# Side-chain substitutions in an antibody Fv against an EthD domain

The target is an EthD domain-containing protein from leotiomyceta, possibly one domain of a longer chain.

Target sequence: MATLLTLLYPIPAAGAATFDVDYYLNKHIPLARDAWSKYGLTKWSVVKLSPDTGYALQTIMFWDSPQSLGKAMQEAGAEVMGDLKNFSTEKPVVIQGVIAAGNMD

Starting Fv sequence: VH: EVQLVESGGGLVQPDGSLRLSCAVSGYSSISGVYMNWIRQTPGKGLEWVASVDARNITFYNPSVKGRITISRDGSKNTFYLQMNSLRAEDTAVYYCAKLTYFGVEPALDVWGQGTLVTVSS VL: DIQLTQSPSSLSASVGDRVTITCRASKSVDDKWENDLNWYQQKPGRAPKLLIYAADNLQSGVPSRFSGSGSGTDFTLTISSLQPEDFATYYCQQNLELPYTFGQGTKVEIK

Residues are numbered sequentially along each chain, not by an antibody numbering scheme. Binder residues carry the prefix VH or VL, and all others belong to the target. Every structure and every effect on binding described here comes from computational prediction, and none has been measured.

The site centers on a largely helical stretch from Lys71 to Lys85 and the loop from Ser88 to Pro92, with Lys38, Tyr39 and the strand residue Val94 also contributing. In the starting design, CDR-H1 lies against Gln74 and Glu75 and reaches Lys38, while CDR-H2 meets Glu79. From CDR-H3, VH Lys98 hydrogen-bonds to the Gln74 backbone, VH Tyr101 rests on Ala78, Met81 and Gly82, and VH Val104 touches Lys91 and Pro92. In CDR-L1, VL Trp33 spreads over the region from Leu84 to Pro92, while VL Asp31 and VL Glu34 pair with Lys85 and Lys91, respectively.

Each variant is made from the best design so far, called the incumbent, and is compared with it.

1. VH Gly32→Lys, in CDR-H1, is expected to give a much stronger binder. Glycine only grazes Glu75 and Ala76, whereas lysine packs against Ala76 and forms a salt bridge with Glu79. Its long hydrocarbon stem and positive tip plausibly suit a surface where a small nonpolar residue lies near acidic ones. Other contacts shift too: VH Ser31 loses its hydrogen bond to Lys38, VH Val33 its backbone bond to Glu75, and VH Tyr34 its packing on Ala78, while VL Glu34 gains packing against Lys91. This variant becomes the incumbent.

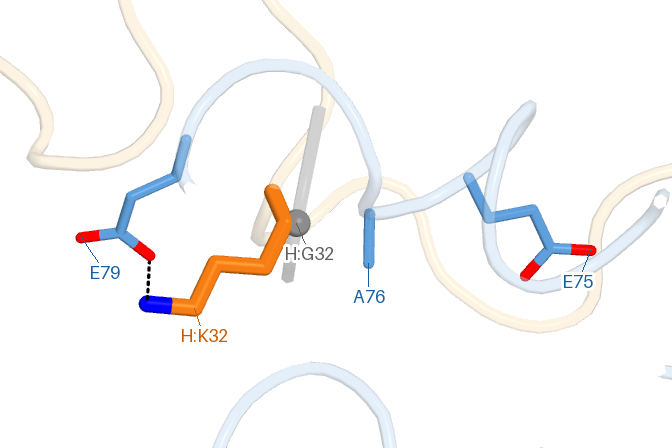
VH Gly32→Lys beside Glu75, Ala76 and Glu79, with the old side chain in gray, the new one in orange and target residues in blue. Each close-up shows one of several predicted models, with close polar atoms joined by dashes; a bond that most other predictions lack is treated as absent in the text.

2. VH Lys32→Met in CDR-H1 is combined with VH Glu105→Gln in CDR-H3, and predicted affinity is far lower. In the incumbent, VH Lys32 pairs with Glu79 and VH Glu105 with Lys91. Each replacement keeps roughly the same length but removes the charge, and the variant cannot be placed on the target with confidence. Loss of the salt bridges is a likely cause, although the pair does not show how much each matters. The incumbent is retained.

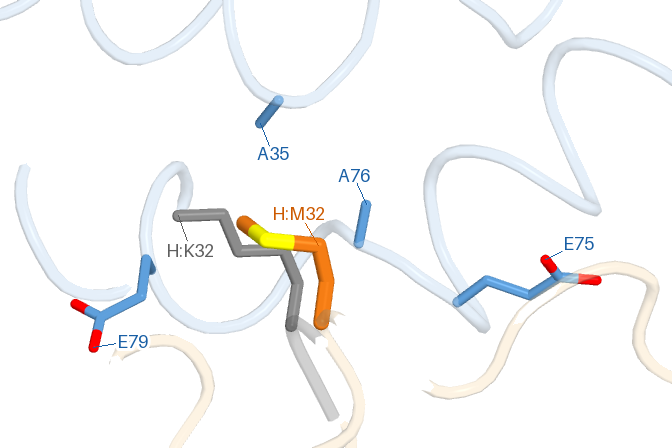
VH Lys32→Met, with Ala35, Glu75, Ala76 and Glu79 of the target.

3. VH Asn56→Asp, in CDR-H2, is predicted to be neutral. Neither the amide nor the similarly shaped carboxylate makes a lasting contact with the target, so the added negative charge appears to have no partner to attract or repel. The incumbent keeps its asparagine.

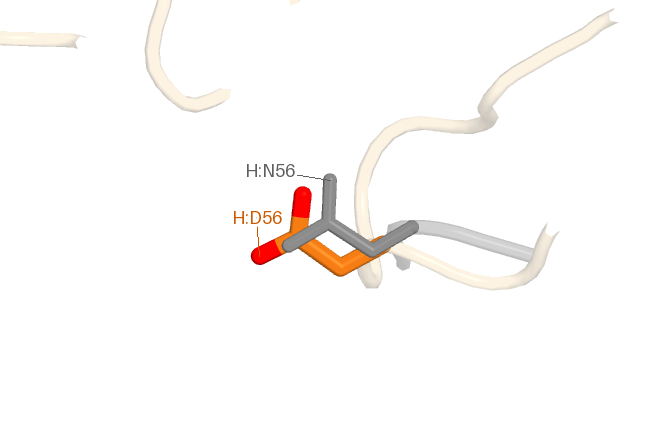
VH Asn56→Asp, with no target residue near enough to be drawn.

4. VH Tyr101→Phe and VH Gly103→Phe, both in CDR-H3, are together computed to be highly unfavorable. In the incumbent, the tyrosine lies on Ala78, Met81 and Gly82, and the glycine just brushes Met81. The variant has no reliable binding pose. One substitution removes a hydroxyl, and the other puts a bulky ring where there was no side chain, which could crowd the interface or reshape the loop. Either or both may be responsible, and neither is kept.

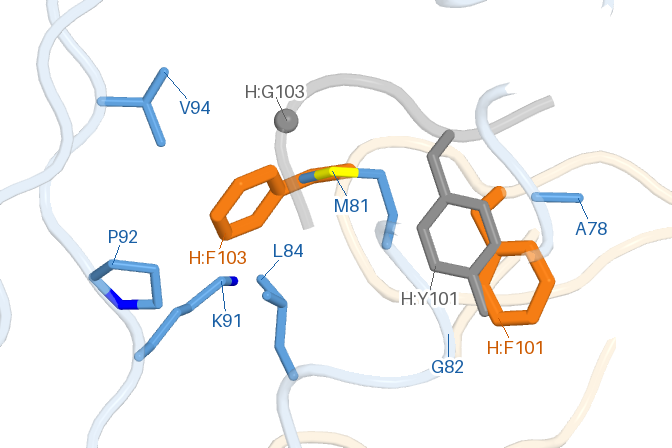
VH Tyr101→Phe and VH Gly103→Phe among Ala78, Met81, Gly82, Leu84, Lys91, Pro92 and Val94.

5. With VH Arg55→Tyr in CDR-H2 and VH Val104→Trp in CDR-H3, the Fv is expected to be a much weaker binder. The arginine packs against Glu79, and the valine against Lys91 and Pro92. After substitution, the prediction settles on no convincing arrangement of the complex. Tyrosine gives up a positive charge near an acidic residue, and tryptophan may be too large for the space that valine fills, but these effects cannot be separated. The incumbent stands.

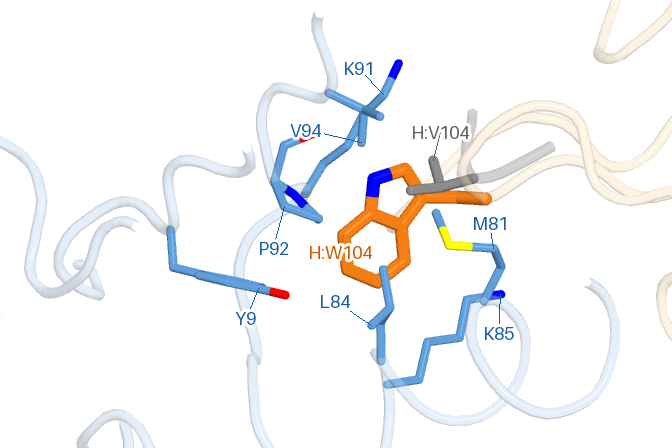
VH Val104→Trp laid onto the incumbent's pose, with Tyr9, Met81, Leu84, Lys85, Lys91, Pro92 and Val94.

6. For VH Lys98→Arg with VH Asp109→Glu, at the two ends of CDR-H3, the predicted effect is negative. The lysine hydrogen-bonds to Gln74, including its backbone, whereas arginine hardly reaches that residue. The faint contact of the aspartate with Gln74 also disappears, and VH Tyr27 loses both its hydrogen bond and its packing there. Both substitutions preserve charge while lengthening the side chain, which suggests that the fit around Gln74 depends on geometry as well as charge. The pair is discarded.

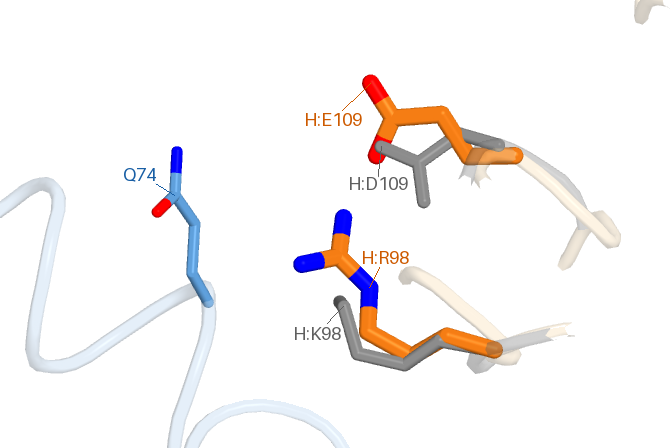
VH Lys98→Arg and VH Asp109→Glu near Gln74.

7. VH Glu105→Asp and VH Leu108→Ile, both in CDR-H3, are together predicted to be beneficial. Aspartate keeps the salt bridge that glutamate makes with Lys91, and neither leucine nor isoleucine has a steady contact with the target. The contacts therefore do not explain the gain. A shorter acid might hold the bridge with less freedom of movement, or the β-branched isoleucine might steady the loop, but neither is tested alone. The double variant is the new incumbent.

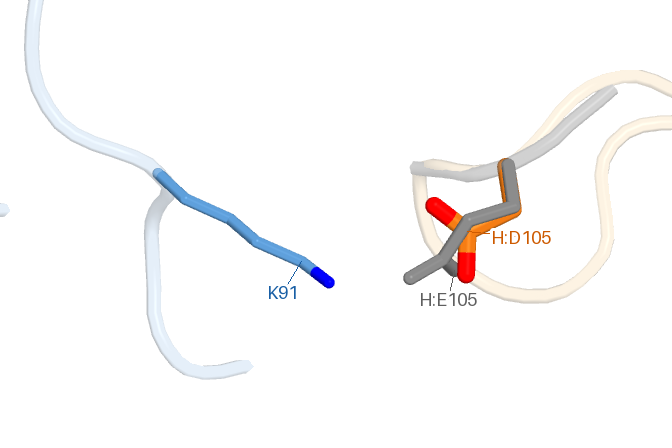
VH Glu105→Asp next to Lys91.

8. VH Gly103→Asn, in CDR-H3, leaves predicted affinity essentially unchanged. Glycine lightly touches Met73 and Met81, while asparagine packs against Val94. There is evidently room in the model for a modest side chain, but a polar amide may gain little from lying against a nonpolar valine. Glycine remains in the incumbent.

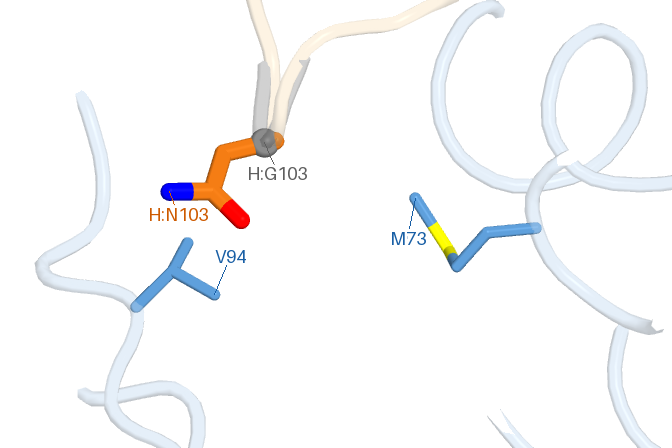
VH Gly103→Asn, with Met73 and Val94.

9. VH Tyr101→Leu, in CDR-H3, is predicted to be strongly deleterious. Tyrosine covers Ala78, Met81 and Gly82, but with leucine no dependable pose emerges. Alanine and glycine leave a shallow patch on a helix, which a flat ring probably covers better than a branched aliphatic group. This single substitution shows that the prediction depends on the tyrosine. Because the phenylalanine of variant 4 also fares badly, albeit alongside another change, a role for the hydroxyl remains possible. Tyrosine is retained.

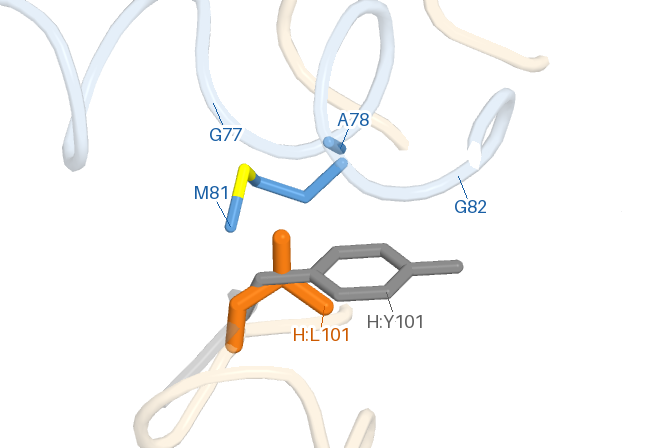
VH Tyr101→Leu against Gly77, Ala78, Met81 and Gly82.

10. VH Thr100→Ser, in CDR-H3, has no appreciable predicted effect. Removing the methyl group ends a marginal contact with Gln74, and VH Tyr27 also loses its hydrogen bond to that residue. Neither interaction seems to be essential. The incumbent is unchanged.

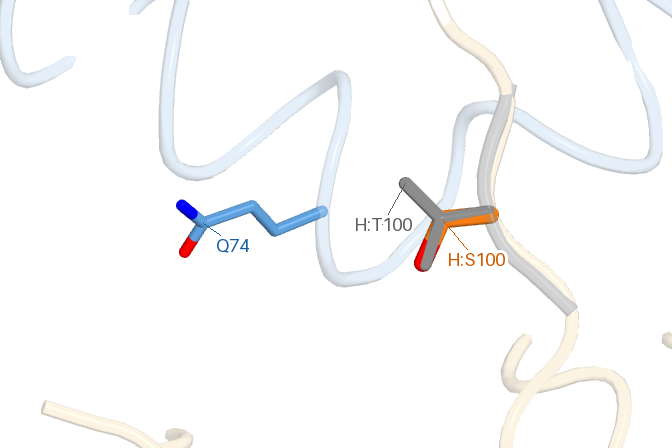
VH Thr100→Ser near Gln74.

11. VL Gln59→His, in CDR-L2, is computed to be neither favorable nor unfavorable. The position has no persistent target contact with either residue, so exchanging one polar group for another presumably leaves the interface undisturbed. The substitution is not carried forward.

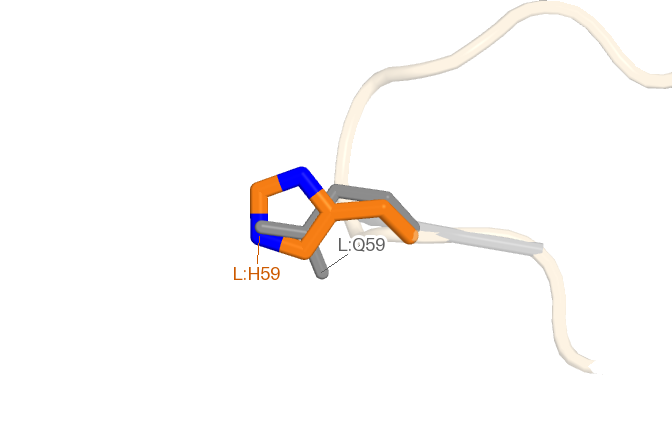
VL Gln59→His, with no target residue within drawing range.

12. VH Ser31→Lys in CDR-H1 and VH Phe59→Tyr in CDR-H2 give a variant expected to bind about as well as the incumbent. Neither position engages the target steadily, before or after. Lysine at VH position 32 reaches Glu79, but this one, only a residue away, finds no partner. An added charge seems to help only where it is suitably placed, and both substitutions are set aside.

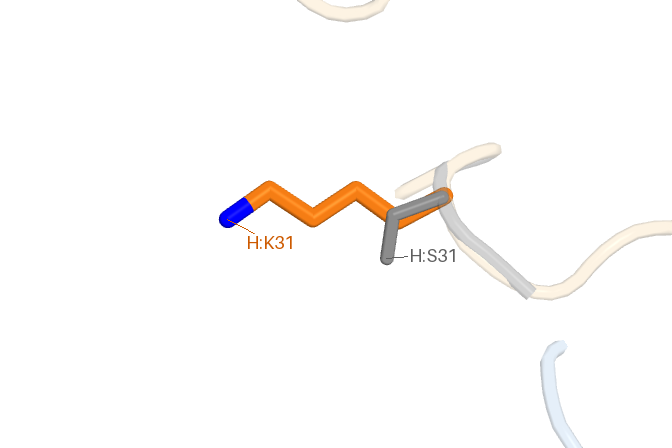
VH Ser31→Lys, with no target residue close enough to appear.

13. VL Glu34→Gly, in CDR-L1, is predicted to be neutral. Glutamate packs against Lys91 and forms a salt bridge with it, and glycine does neither. However, the backbone of VL Trp33 gains a hydrogen bond to Lys91, which also has VH Asp105 as a partner. These interactions may compensate, showing that a salt bridge in a model need not be indispensable. The incumbent keeps the glutamate.

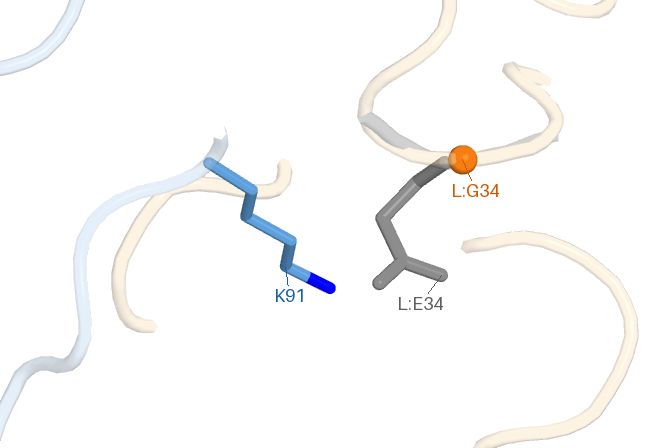
VL Glu34→Gly beside Lys91.

14. When VH Ser31→Lys in CDR-H1 is paired with VH Thr100→Ser in CDR-H3, predicted affinity stays about the same. The lysine again makes no steady contact, and the serine gives up threonine's slight touch on Gln74. A salt bridge appears elsewhere, between VH Arg55 and Asp83, without an evident net benefit. The result agrees with variants 10 and 12, and the incumbent stays.

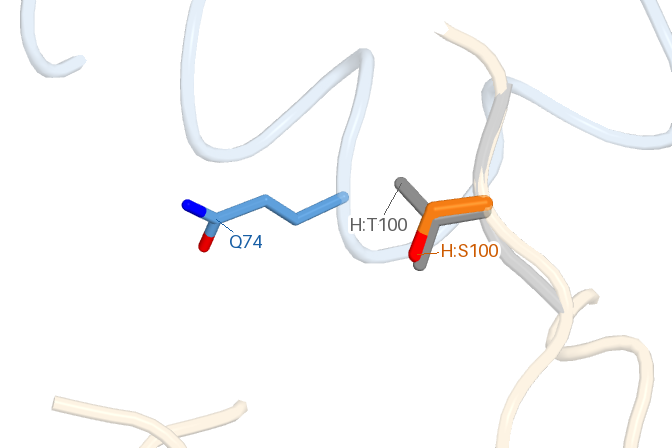
VH Thr100→Ser, shown with Gln74.

15. VH Ser29→Gly, in CDR-H1, is expected to yield a weaker binder. The backbone hydrogen bond from this position to Glu75 survives, but VH Lys98 loses its bond to the Gln74 backbone. Glycine permits more backbone conformations than serine, so it may loosen CDR-H1 and indirectly disturb the fit against the helix. The same VH Lys98 bond is lost in variant 6, which also lowers predicted affinity. Serine is kept.

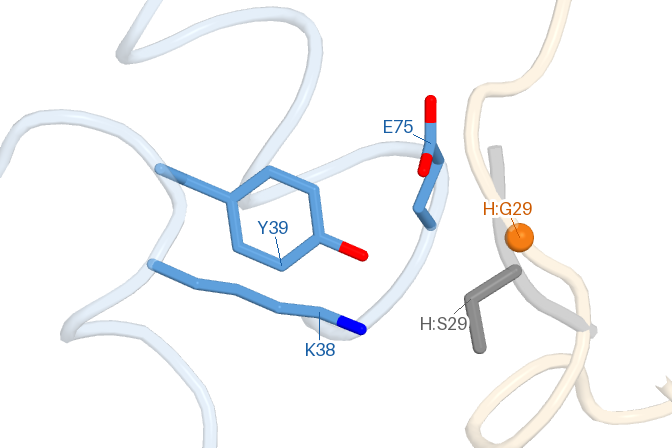
VH Ser29→Gly, with Lys38, Tyr39 and Glu75.

16. For VH Ser31→Lys alone, in CDR-H1, the predicted effect is negligible. As in variants 12 and 14, neither serine nor lysine holds a contact with the target. The single substitution supports the view that this position lies outside the working interface, and it is not adopted.

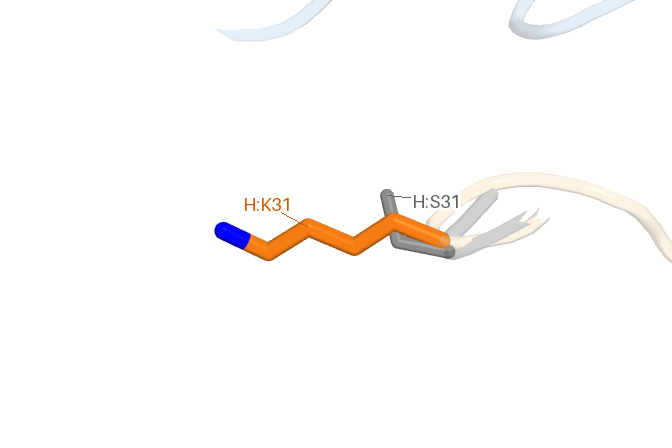
VH Ser31→Lys, with no target residue near enough to be shown.

The best design overall is variant 7, which carries VH Gly32→Lys, VH Glu105→Asp and VH Leu108→Ile. Its interface is predicted with confidence, and it is expected to be a much stronger binder than the starting Fv.

Final Fv sequence: VH: EVQLVESGGGLVQPDGSLRLSCAVSGYSSISKVYMNWIRQTPGKGLEWVASVDARNITFYNPSVKGRITISRDGSKNTFYLQMNSLRAEDTAVYYCAKLTYFGVDPAIDVWGQGTLVTVSS VL: DIQLTQSPSSLSASVGDRVTITCRASKSVDDKWENDLNWYQQKPGRAPKLLIYAADNLQSGVPSRFSGSGSGTDFTLTISSLQPEDFATYYCQQNLELPYTFGQGTKVEIK

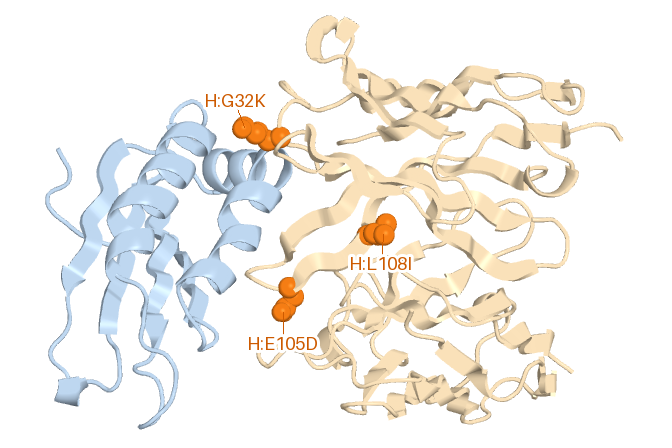
The final complex, with the target in pale blue, the binder in pale orange and the side chains that differ from the start as orange spheres.

Against this target, the predictions favor a binder that covers the helix with an aromatic ring and places complementary charges on either side. Tyrosine at VH position 101 suits the shallow patch of Ala78, Met81 and Gly82. Lysine at VH position 32 supplies the reach and positive charge to engage Ala76 and Glu79. An acid at VH position 105 pairs with Lys91, and aspartate is preferred when accompanied by VH Ile108. Around Gln74 and Glu75, the favored arrangement has VH Lys98 bonded to the target backbone and VH Tyr27, VH Ser28 and VH Ser29 lying along the helix.

The compact VH Val104 sits against Lys91 and Pro92. VL Trp33 covers the region from Leu84 to Pro92 and VL Asp31 pairs with Lys85, although neither is tested by substitution. VL Glu34 appears dispensable, and the substitutions tried at VH positions 31, 56, 59 and 100 and VL position 59 make little predicted difference.

The predictions disfavor leucine at VH position 101 and glycine at VH position 29. From paired substitutions, and so with less certainty about the individual residues, they also argue against neutralizing VH positions 32 and 105, lengthening the side chains at VH positions 98 and 109, and introducing bulky rings at VH positions 55, 103 and 104.